The binder covers a surface of the regulatory protein GclR made up of exposed β-strands, a largely hydrophobic patch on the neighbouring helices, and the loops around them.

Target sequence: MPCRKHPGGYSHEQCHETLVENLRYAVDKLASHGIKLVLEAINTKDIPGFFVNNTRQALNIIHDVNHPDFRYQYDIFHMQIMEGNIATTIKNNLNNIGHIQLADNPGRHEPGTGEINYPWLLNYIDQIGYQGWIGCEYVPSTTTTESLRWLKNETQF

Starting sequence of the 63-residue minibinder: MLKYEINIDKEIYDAMSEEDKQELKDFFDENDPGEVFYKSDDGDAPYYIYIDDQPEDNRYVTV

Backbone model:
């Protein structure tokens, strides 16, 4: 439950507690069907007032829920906007990260269109032993197929 | 080795010409890029793709 309503909205602590309670219920239900739950922090520039908006906050929730099938979805685009320090944050929190999403910034387009050094960063993520998936969710800057050609440099057929 | 999940926006996919859709299929060497994902082999695929919504057999939900 996002705490966007003021005055008269819930406190940060109340929102946190309600969210943790709801997530415990959800992850138990999903896990009984073999489905994992991931929590994504969202930048507040694009979505003002979104409650979970940084890594420390997300990890506090992850720790309070305390369930093996509940992990952090680290979105490189959102966290570049909110906190930076991408490579270090991923490395320090690797055990809590269940999914990584990418897009470049500015523009939320494909790798190579913005300021993030994706060739270096993706190699680093691989080197530190990330075992999950990299979700590619961006708006193509050109055609859809052209926006995927960076993959040929990163995959080995 | 990193594994990539490719999510293509349905509105963008639907707006593509048939020629562009064929080019995309050829890029991934897949039979049908519709709403189903494609993997090259059990457990070894470096990627899979889906259009807008994750396949029903997807193993995670994002909140």
């Amino acid at each position: 439950m996002p705490c966007r309503k003021h005055p008269g909205g819930y406190s940060h602590e109340q929102c946190h507690e309600t969210l943790v309670e709801n997530l415990r219920y959800a992850v138990d239900k999903l896990a009984s069907h073999g489905i994992k739950l991931v929590l994504e922090a969202i930048n507040t520039k694009d979505i003002p007032g979104f409650f979970v908006n940084n890594t420390r906050q997300a990890l506090n929730i992850i720790h309070d829920v305390n369930h093996p099938d509940f992990r952090y979805q680290y979105d490189i685009f959102h966290m570049q906007i909110m906190e930076g320090n991408i490579a270090t944050t991923i490395k320090n929190n690797l055990n809590n990260i269940g999914h990584i999403q990418l897009a470049d910034n500015p523009g939320r387009h494909e790798p190579g269109t913005g300021e993030i050094n994706y060739p270096w960063l993706l190699n680093y993520i691989d080197q530190i032993g990330y075992q999950g998936w990299i979700g590619c969710e961006y708006v193509p800057s050109t055609t859809t197929t052209e926006s995927l050609r960076w993959l040929k440099n990163e995959t080995q057929f | 080795m990193l594994k990539y999940e490719i999510n293509i926006d349905k509105e963008i996919y639907d707006a593509m010409s048939e020629e562009d859709k064929q080019e995309l299929k050829d890029f991934f060497d897949e039979n049908d890029p519709g709403e189903v994902f494609y993997k090259s082999d059990d457990g070894d695929a470096p990627y899979y793709i889906y259009i807008d919504d994750q396949p029903e057999d997807n193993r995670y939900v994002t909140v």

The binder's first strand pairs with the backbone of target Ile134 and Cys136, while its fourth strand runs along target Lys36 to Glu40. Its second helix rests against target Thr145, Leu148 and Leu151. All structures here are computed, and each effect comes from comparing predictions, not from measurement.

Each variant is built on, and compared with, the best design so far, called the parent. Substitutions are always in the binder.

## Variant 1: position 7

Q: What would you expect if Asn7→Arg were applied to the binder?

A: Expect roughly unchanged binding. In the first strand, Asn7 pairs with target Cys136 through its backbone. Arginine keeps that pairing and adds a salt bridge to target Glu137, which may only repay the cost of ordering a long, well-hydrated side chain. The parent stays.

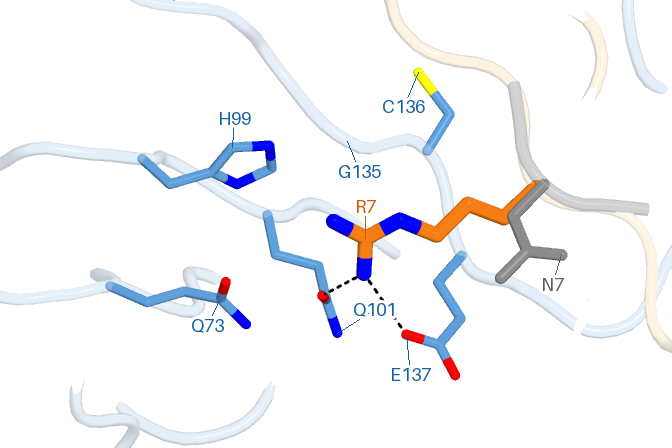
Asn7→Arg near target Cys136 and Glu137, with the old side chain gray, the new one orange and target residues blue. In every panel, a dashed line is a polar contact in that particular model; some don't hold up in repeat predictions, and the text doesn't count them.

## Variant 2: position 60

Q: Would Tyr60→Leu hurt how this binder sticks to the target?

A: No, the prediction shows no real effect. Leucine lies against target Lys36, Val38 and His99, as this fourth-strand tyrosine does. The hydrogen bonds to His99 from binder Tyr60 and Glu5 disappear, which suggests they contribute little. Leucine is not kept.

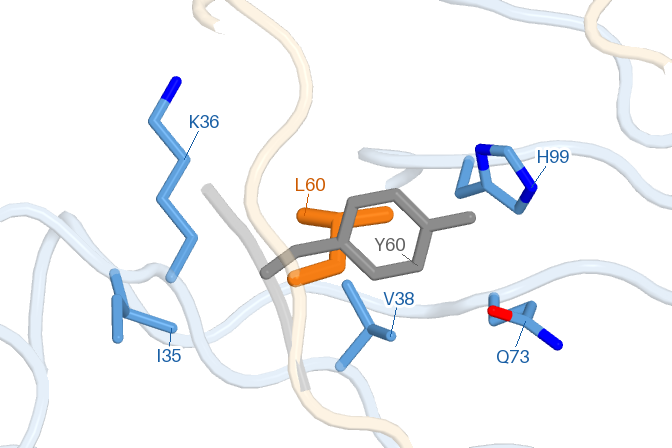
Tyr60→Leu beside target Lys36, Val38 and His99.

## Variant 3: position 60

Q: Does Tyr60→Lys weaken binding?

A: No, predicted binding looks unaffected. Lysine still touches target His99, but gives up the same hydrogen bonds as leucine, along with the contacts to target Lys36 and Val38. Backbone pairing on either side probably holds the strand in place. The parent stays.

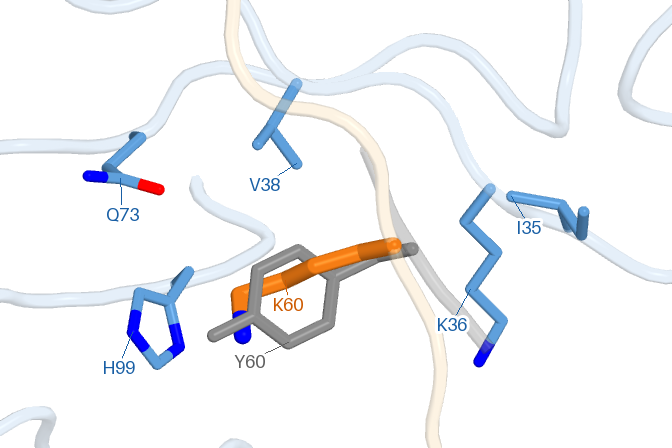
Tyr60→Lys with target Lys36, Val38 and His99.

## Variant 4: positions 32 and 60

Q: True or false: Asp32→Tyr + Tyr60→Ile makes this a weaker binder.

A: False, it is predicted to become stronger. The binder's loop residue Asp32 has no lasting target contact, whereas tyrosine lies against target Leu151 and hydrogen-bonds to its backbone. At position 60, isoleucine retains only target Val38. Elsewhere, binder Tyr4 gains a hydrogen bond to target Glu154. The substitutions cannot be credited separately here, and both are carried forward.

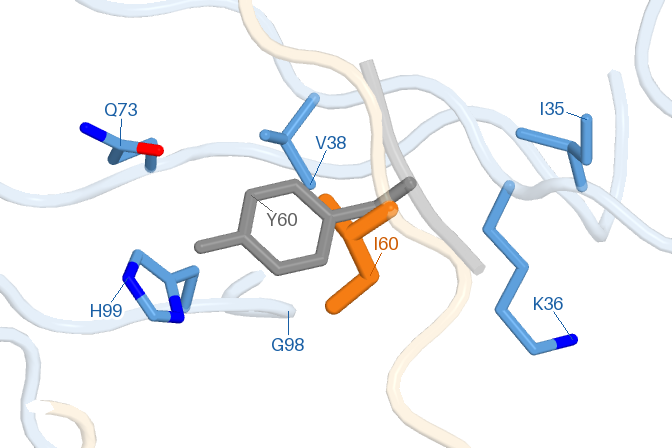
Tyr60→Ile near target Val38 and His99.

## Variant 5: position 9

Q: Is Asp9→Tyr bad news for binding?

A: No, good news: predicted binding rises. Just past the binder's first strand, Asp9 has no stable partner on the target. Tyrosine hydrogen-bonds to target Glu137 and lies along the loop from there to Val139, plausibly covering surface that the short aspartate cannot reach. This becomes the parent.

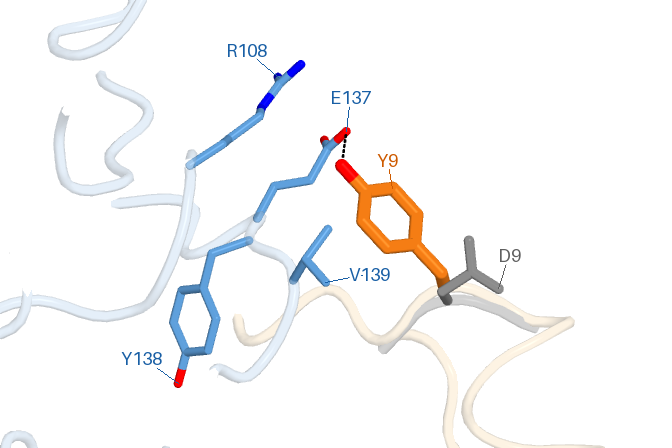
Asp9→Tyr beside target Arg108, Glu137, Tyr138 and Val139.

## Variant 6: position 32

Q: What does Tyr32→Phe do to binding?

A: Nothing notable; modelled binding holds steady. Phenylalanine loses tyrosine's hydrogen bonds to target Thr155 and the Leu151 backbone, but still touches both residues and also meets target Lys152. The ring therefore seems to matter more than the hydroxyl. The parent keeps tyrosine.

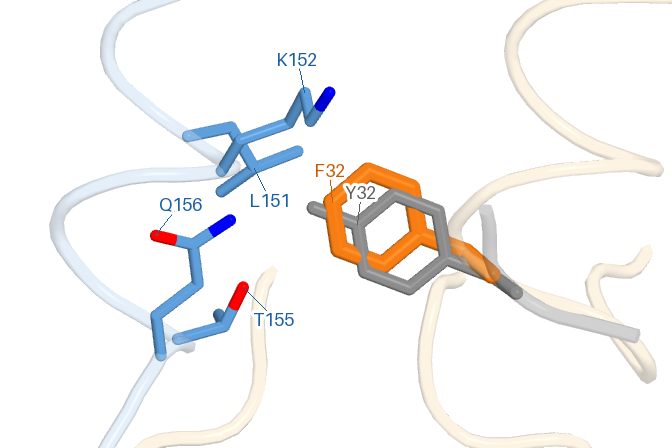
Tyr32→Phe near target Leu151, Lys152 and Thr155.

## Variant 7: positions 57 and 59

Q: What would you expect from Asp57→Ser + Arg59→Leu?

A: Expect about the same binding. Both sit in the loop before the fourth strand, and either residue at 57 only grazes target Trp133. Leucine loses arginine's contact with target Ile35 and its hydrogen bond to the target His33 backbone. It keeps the backbone pairing with target Lys36, which may be this position's main job. Neither substitution is kept.

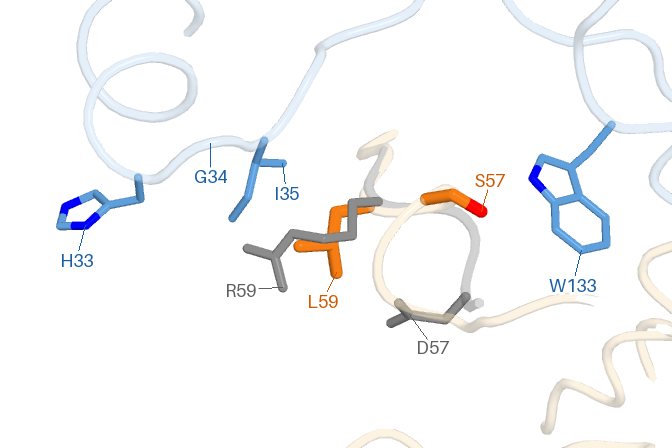
Asp57→Ser + Arg59→Leu with target His33, Ile35 and Trp133.

## Variant 8: position 9

Q: Would Tyr9→Lys hurt the binder's hold on the target?

A: Yes, it is predicted to hurt. Tyrosine's hydrogen bond and its broad contact with target Glu137 to Val139 give way to a glancing touch on Glu137. An opposite charge on a flexible chain is apparently no replacement for a ring lying along this loop. Tyrosine stays.

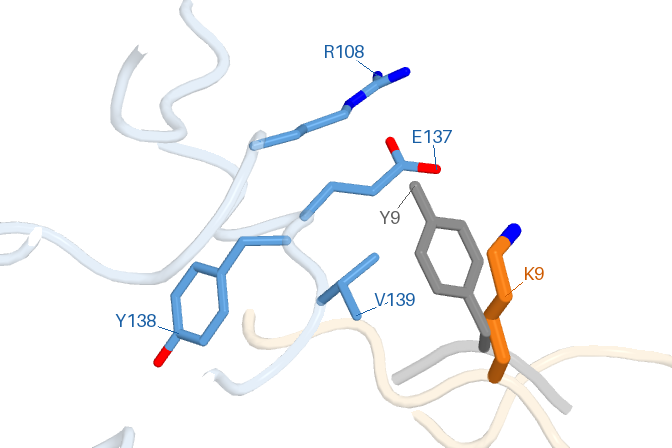
Tyr9→Lys beside target Glu137, Tyr138 and Val139.

## Variant 9: position 61

Q: Does Val61→Met weaken binding?

A: No, computed binding looks much the same. Methionine preserves the fourth strand's backbone bonds to target Lys36 and Val38 and its hydrophobic contact with target Leu30 and Leu37, though not Ile35. Either nonpolar side chain seems adequate, and the parent keeps valine.

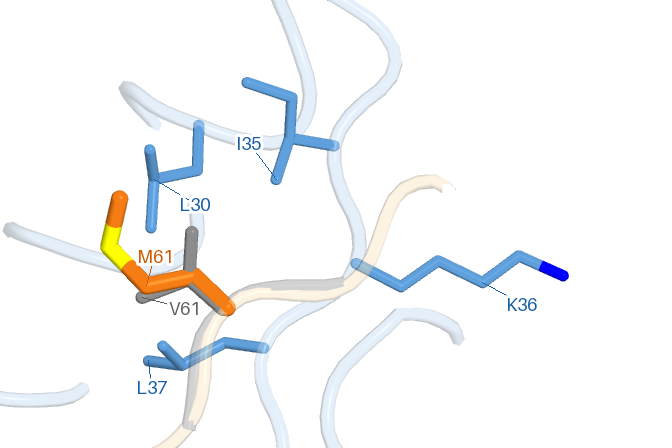
Val61→Met among target Leu30, Ile35 and Leu37.

## Variant 10: positions 6 and 62

Q: True or false: Ile6→Gln + Thr62→Phe makes this a weaker binder.

A: True, it is predicted to become far weaker. Glutamine puts a polar amide against target Cys136, Leu148 and Leu151, a greasy site suited to isoleucine. Binder Thr62 touches target Val38 and hydrogen-bonds to target Gln73; phenylalanine instead faces target Met1, Leu19, Leu23 and Leu39. It also makes the backbone bonds to target Val38 and Glu40 that belong to binder Val63 in the starting design, suggesting that the strand slips out of register. Either change, or both, could be responsible, and neither is kept.

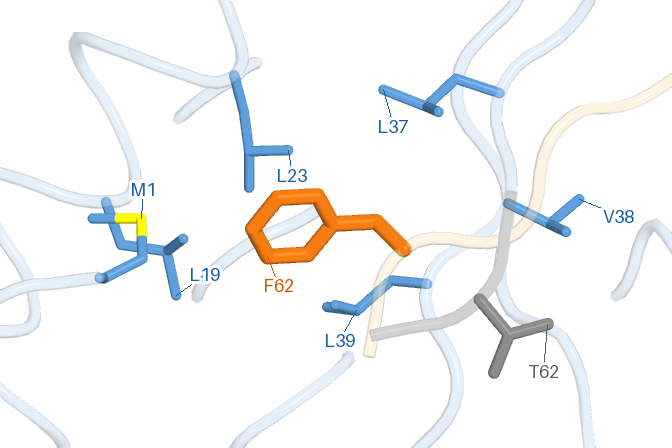
Thr62→Phe near target Leu19, Leu23 and Leu39, with the old binder laid onto the new pose.

## Variant 11: position 59

Q: Is Arg59→Lys bad news for binding?

A: No, the prediction is neutral. Lysine retains the positive charge, the contact with target Ile35 and the backbone pairing with target Lys36. The hydrogen bond to the target His33 backbone is lost and again appears dispensable. The parent stays.

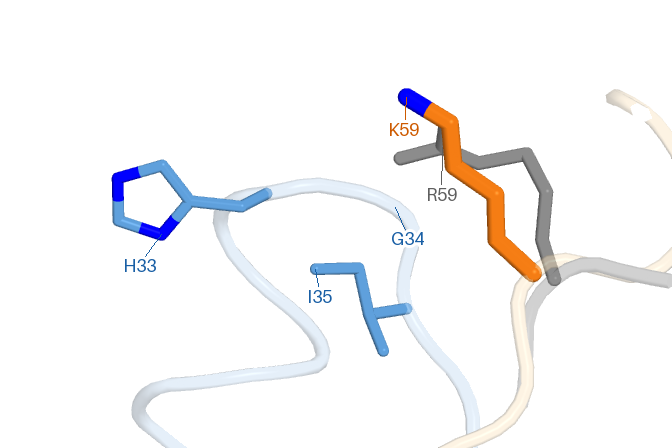
Arg59→Lys beside target His33, Gly34 and Ile35.

## Variant 12: position 32

Q: What does Tyr32→Asn do to binding?

A: It weakens predicted binding. Tyrosine engages target Leu151 and Thr155, while asparagine settles against no target residue. Since phenylalanine serves about as well as tyrosine, the likely cause is the loss of a large ring that can reach the target. Tyrosine stays.

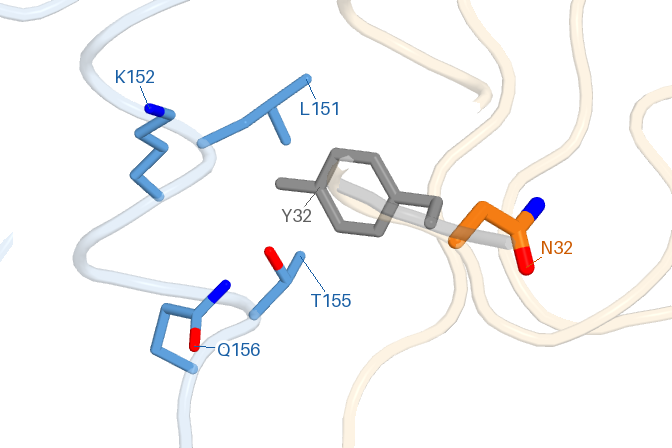
Tyr32→Asn with target Leu151, Lys152 and Thr155.

## Variant 13: positions 58 and 60

Q: What would you expect if the binder carried Asn58→Leu + Ile60→Leu?

A: Expect little change in binding. Loop position 58 trades a hydrogen bond to target His99 and contact with target Trp133 for contact with target Ile35. Position 60 touches His99 either way. The exchange may simply balance out, and neither substitution is kept.

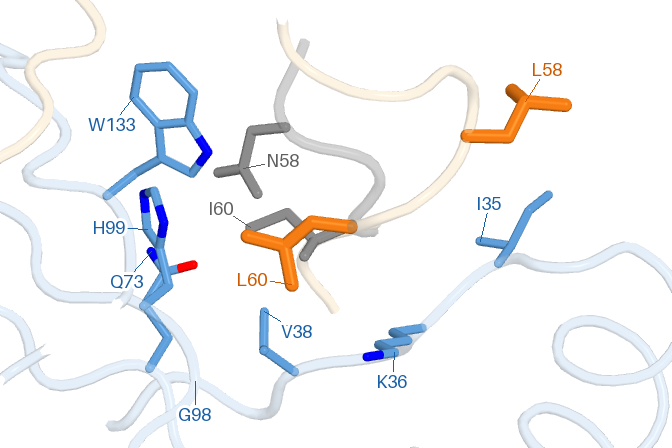
Asn58→Leu + Ile60→Leu near target Ile35, His99 and Trp133.

## Variant 14: position 60

Q: Would Ile60→His hurt how the binder sticks?

A: No, no real effect is predicted. Isoleucine touches target His99 in this parent, and histidine reaches target Lys36 and Val38 as well. Wider contact without a gain fits the tolerance already seen at this position. The parent keeps isoleucine.

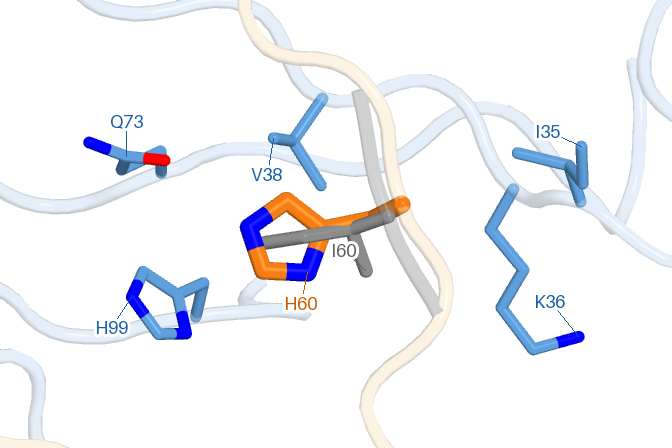
Ile60→His beside target Lys36, Val38 and His99.

## Variant 15: positions 4 and 58

Q: Does Tyr4→Phe + Asn58→Phe weaken binding?

A: No, modelled binding looks unaffected. In the first strand, the ring at position 4 stays among target Ile134, Trp150, Leu151 and Thr155, and adds target Leu122 and Glu154. Position 58 lets go of target His99 and Trp133. Both changes may be harmless, or a gain may offset a loss. The parent stays.

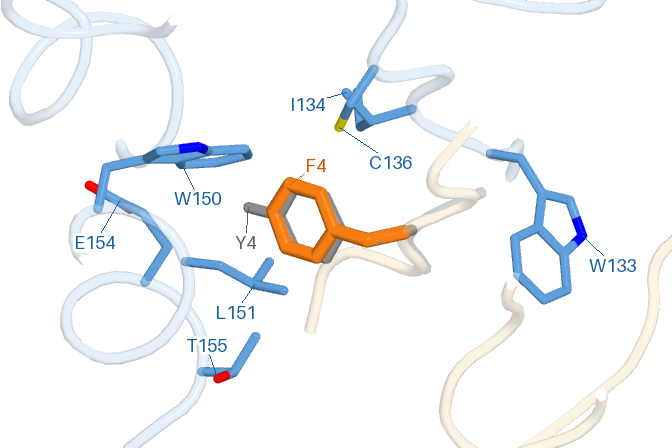
Tyr4→Phe among target Ile134, Trp150 and Leu151.

## Variant 16: positions 8 and 53

Q: True or false: Ile8→Val + Asp53→Gly makes this a weaker binder.

A: False, the prediction is a stronger binder. At the end of the first strand, valine settles against target Thr144, which isoleucine only brushes. Glycine just reaches target Trp133, where aspartate has no stable contact, and the backbone of binder Asp57 gains a hydrogen bond to that tryptophan. A closer fit at 8 or a more pliable loop at 53 could explain the gain. Both are carried forward.

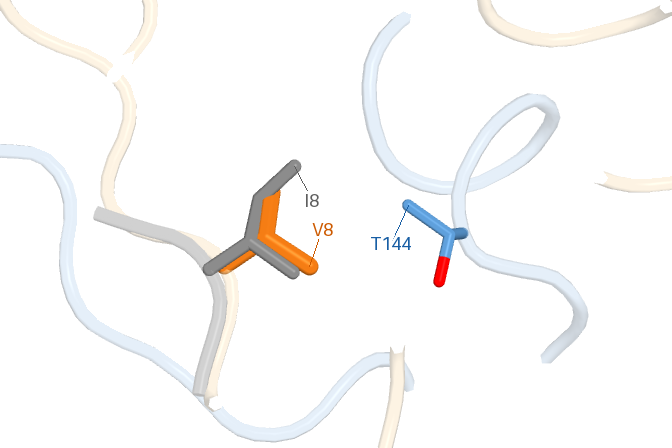
Ile8→Val beside target Thr144.

## Variant 17: position 54

Q: Is Gln54→Thr bad news for binding?

A: No, predicted binding improves. Either loop residue only skims target Trp133. Farther away, binder Phe28 gains contact with target Leu151, while binder Tyr32 leaves Leu151 and meets target Phe157. These contacts do not clearly explain the gain. The variant becomes the parent.

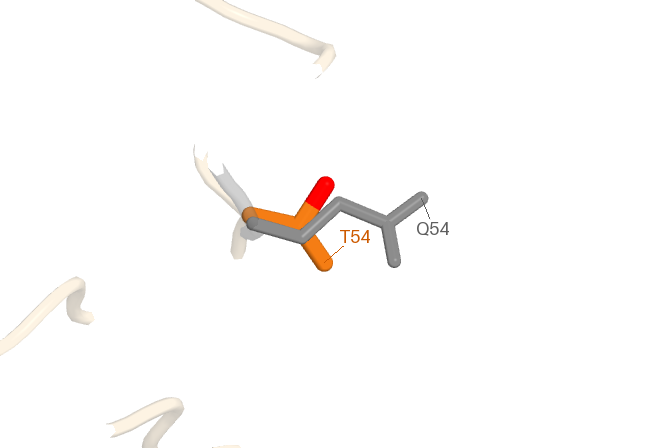
Gln54→Thr, with no target residue close enough to be drawn.

## Variant 18: positions 8 and 60

Q: What does Val8→Ile + Ile60→Leu do to binding?

A: It is predicted to weaken it. Restoring isoleucine at 8 loosens the contact with target Thr144, while leucine at 60 keeps target His99 and swaps target Val38 for Lys36. The earlier tolerance at 60 makes position 8 the likelier cause, but no variant changes 8 alone, so this remains unsettled. Neither substitution is kept.

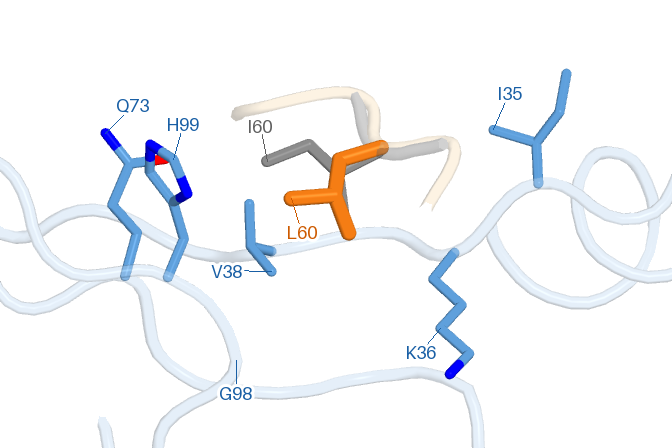
Ile60→Leu near target Lys36, Val38 and His99.

## What the predictions favor

The best design is variant 17, predicted to bind far better than the start. It carries Ile8→Val + Asp9→Tyr + Asp32→Tyr + Asp53→Gly + Gln54→Thr + Tyr60→Ile.

Its sequence: MLKYEINVYKEIYDAMSEEDKQELKDFFDENYPGEVFYKSDDGDAPYYIYIDGTPEDNRIVTV

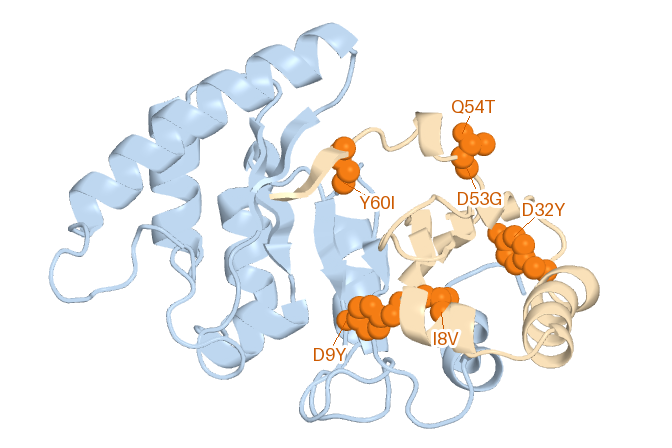
The final complex, with the target pale blue, the binder pale orange and side chains that differ from the start as orange spheres.

The predictions favor a binder that pairs its first strand with target Ile134 to Cys136 and its fourth with target Lys36 to Glu40. Hydrophobic and aromatic side chains support that pairing: binder Leu2, Tyr4, Ile6, Phe27 and Phe28 cover the patch around target Leu122, Ile134, Leu148 and Leu151, while binder Val61 and Val63 meet target Leu37 and its neighbours.

They also favor aromatic rings in the binder's loops, with tyrosine at 9 along target Glu137 to Val139, and tyrosine or phenylalanine at 32 near target Thr155. Valine at 8 and glycine at 53 are favored as a pair, and threonine at 54 for unclear reasons. Binder positions 7 and 57 to 60 accept varied side chains, and an added salt bridge at 7 brings no predicted benefit.

The changes to avoid are replacing the rings at 9 or 32 with small polar or charged residues, restoring isoleucine at 8 together with leucine at 60, and above all combining a polar residue at 6 with a bulky ring at 62.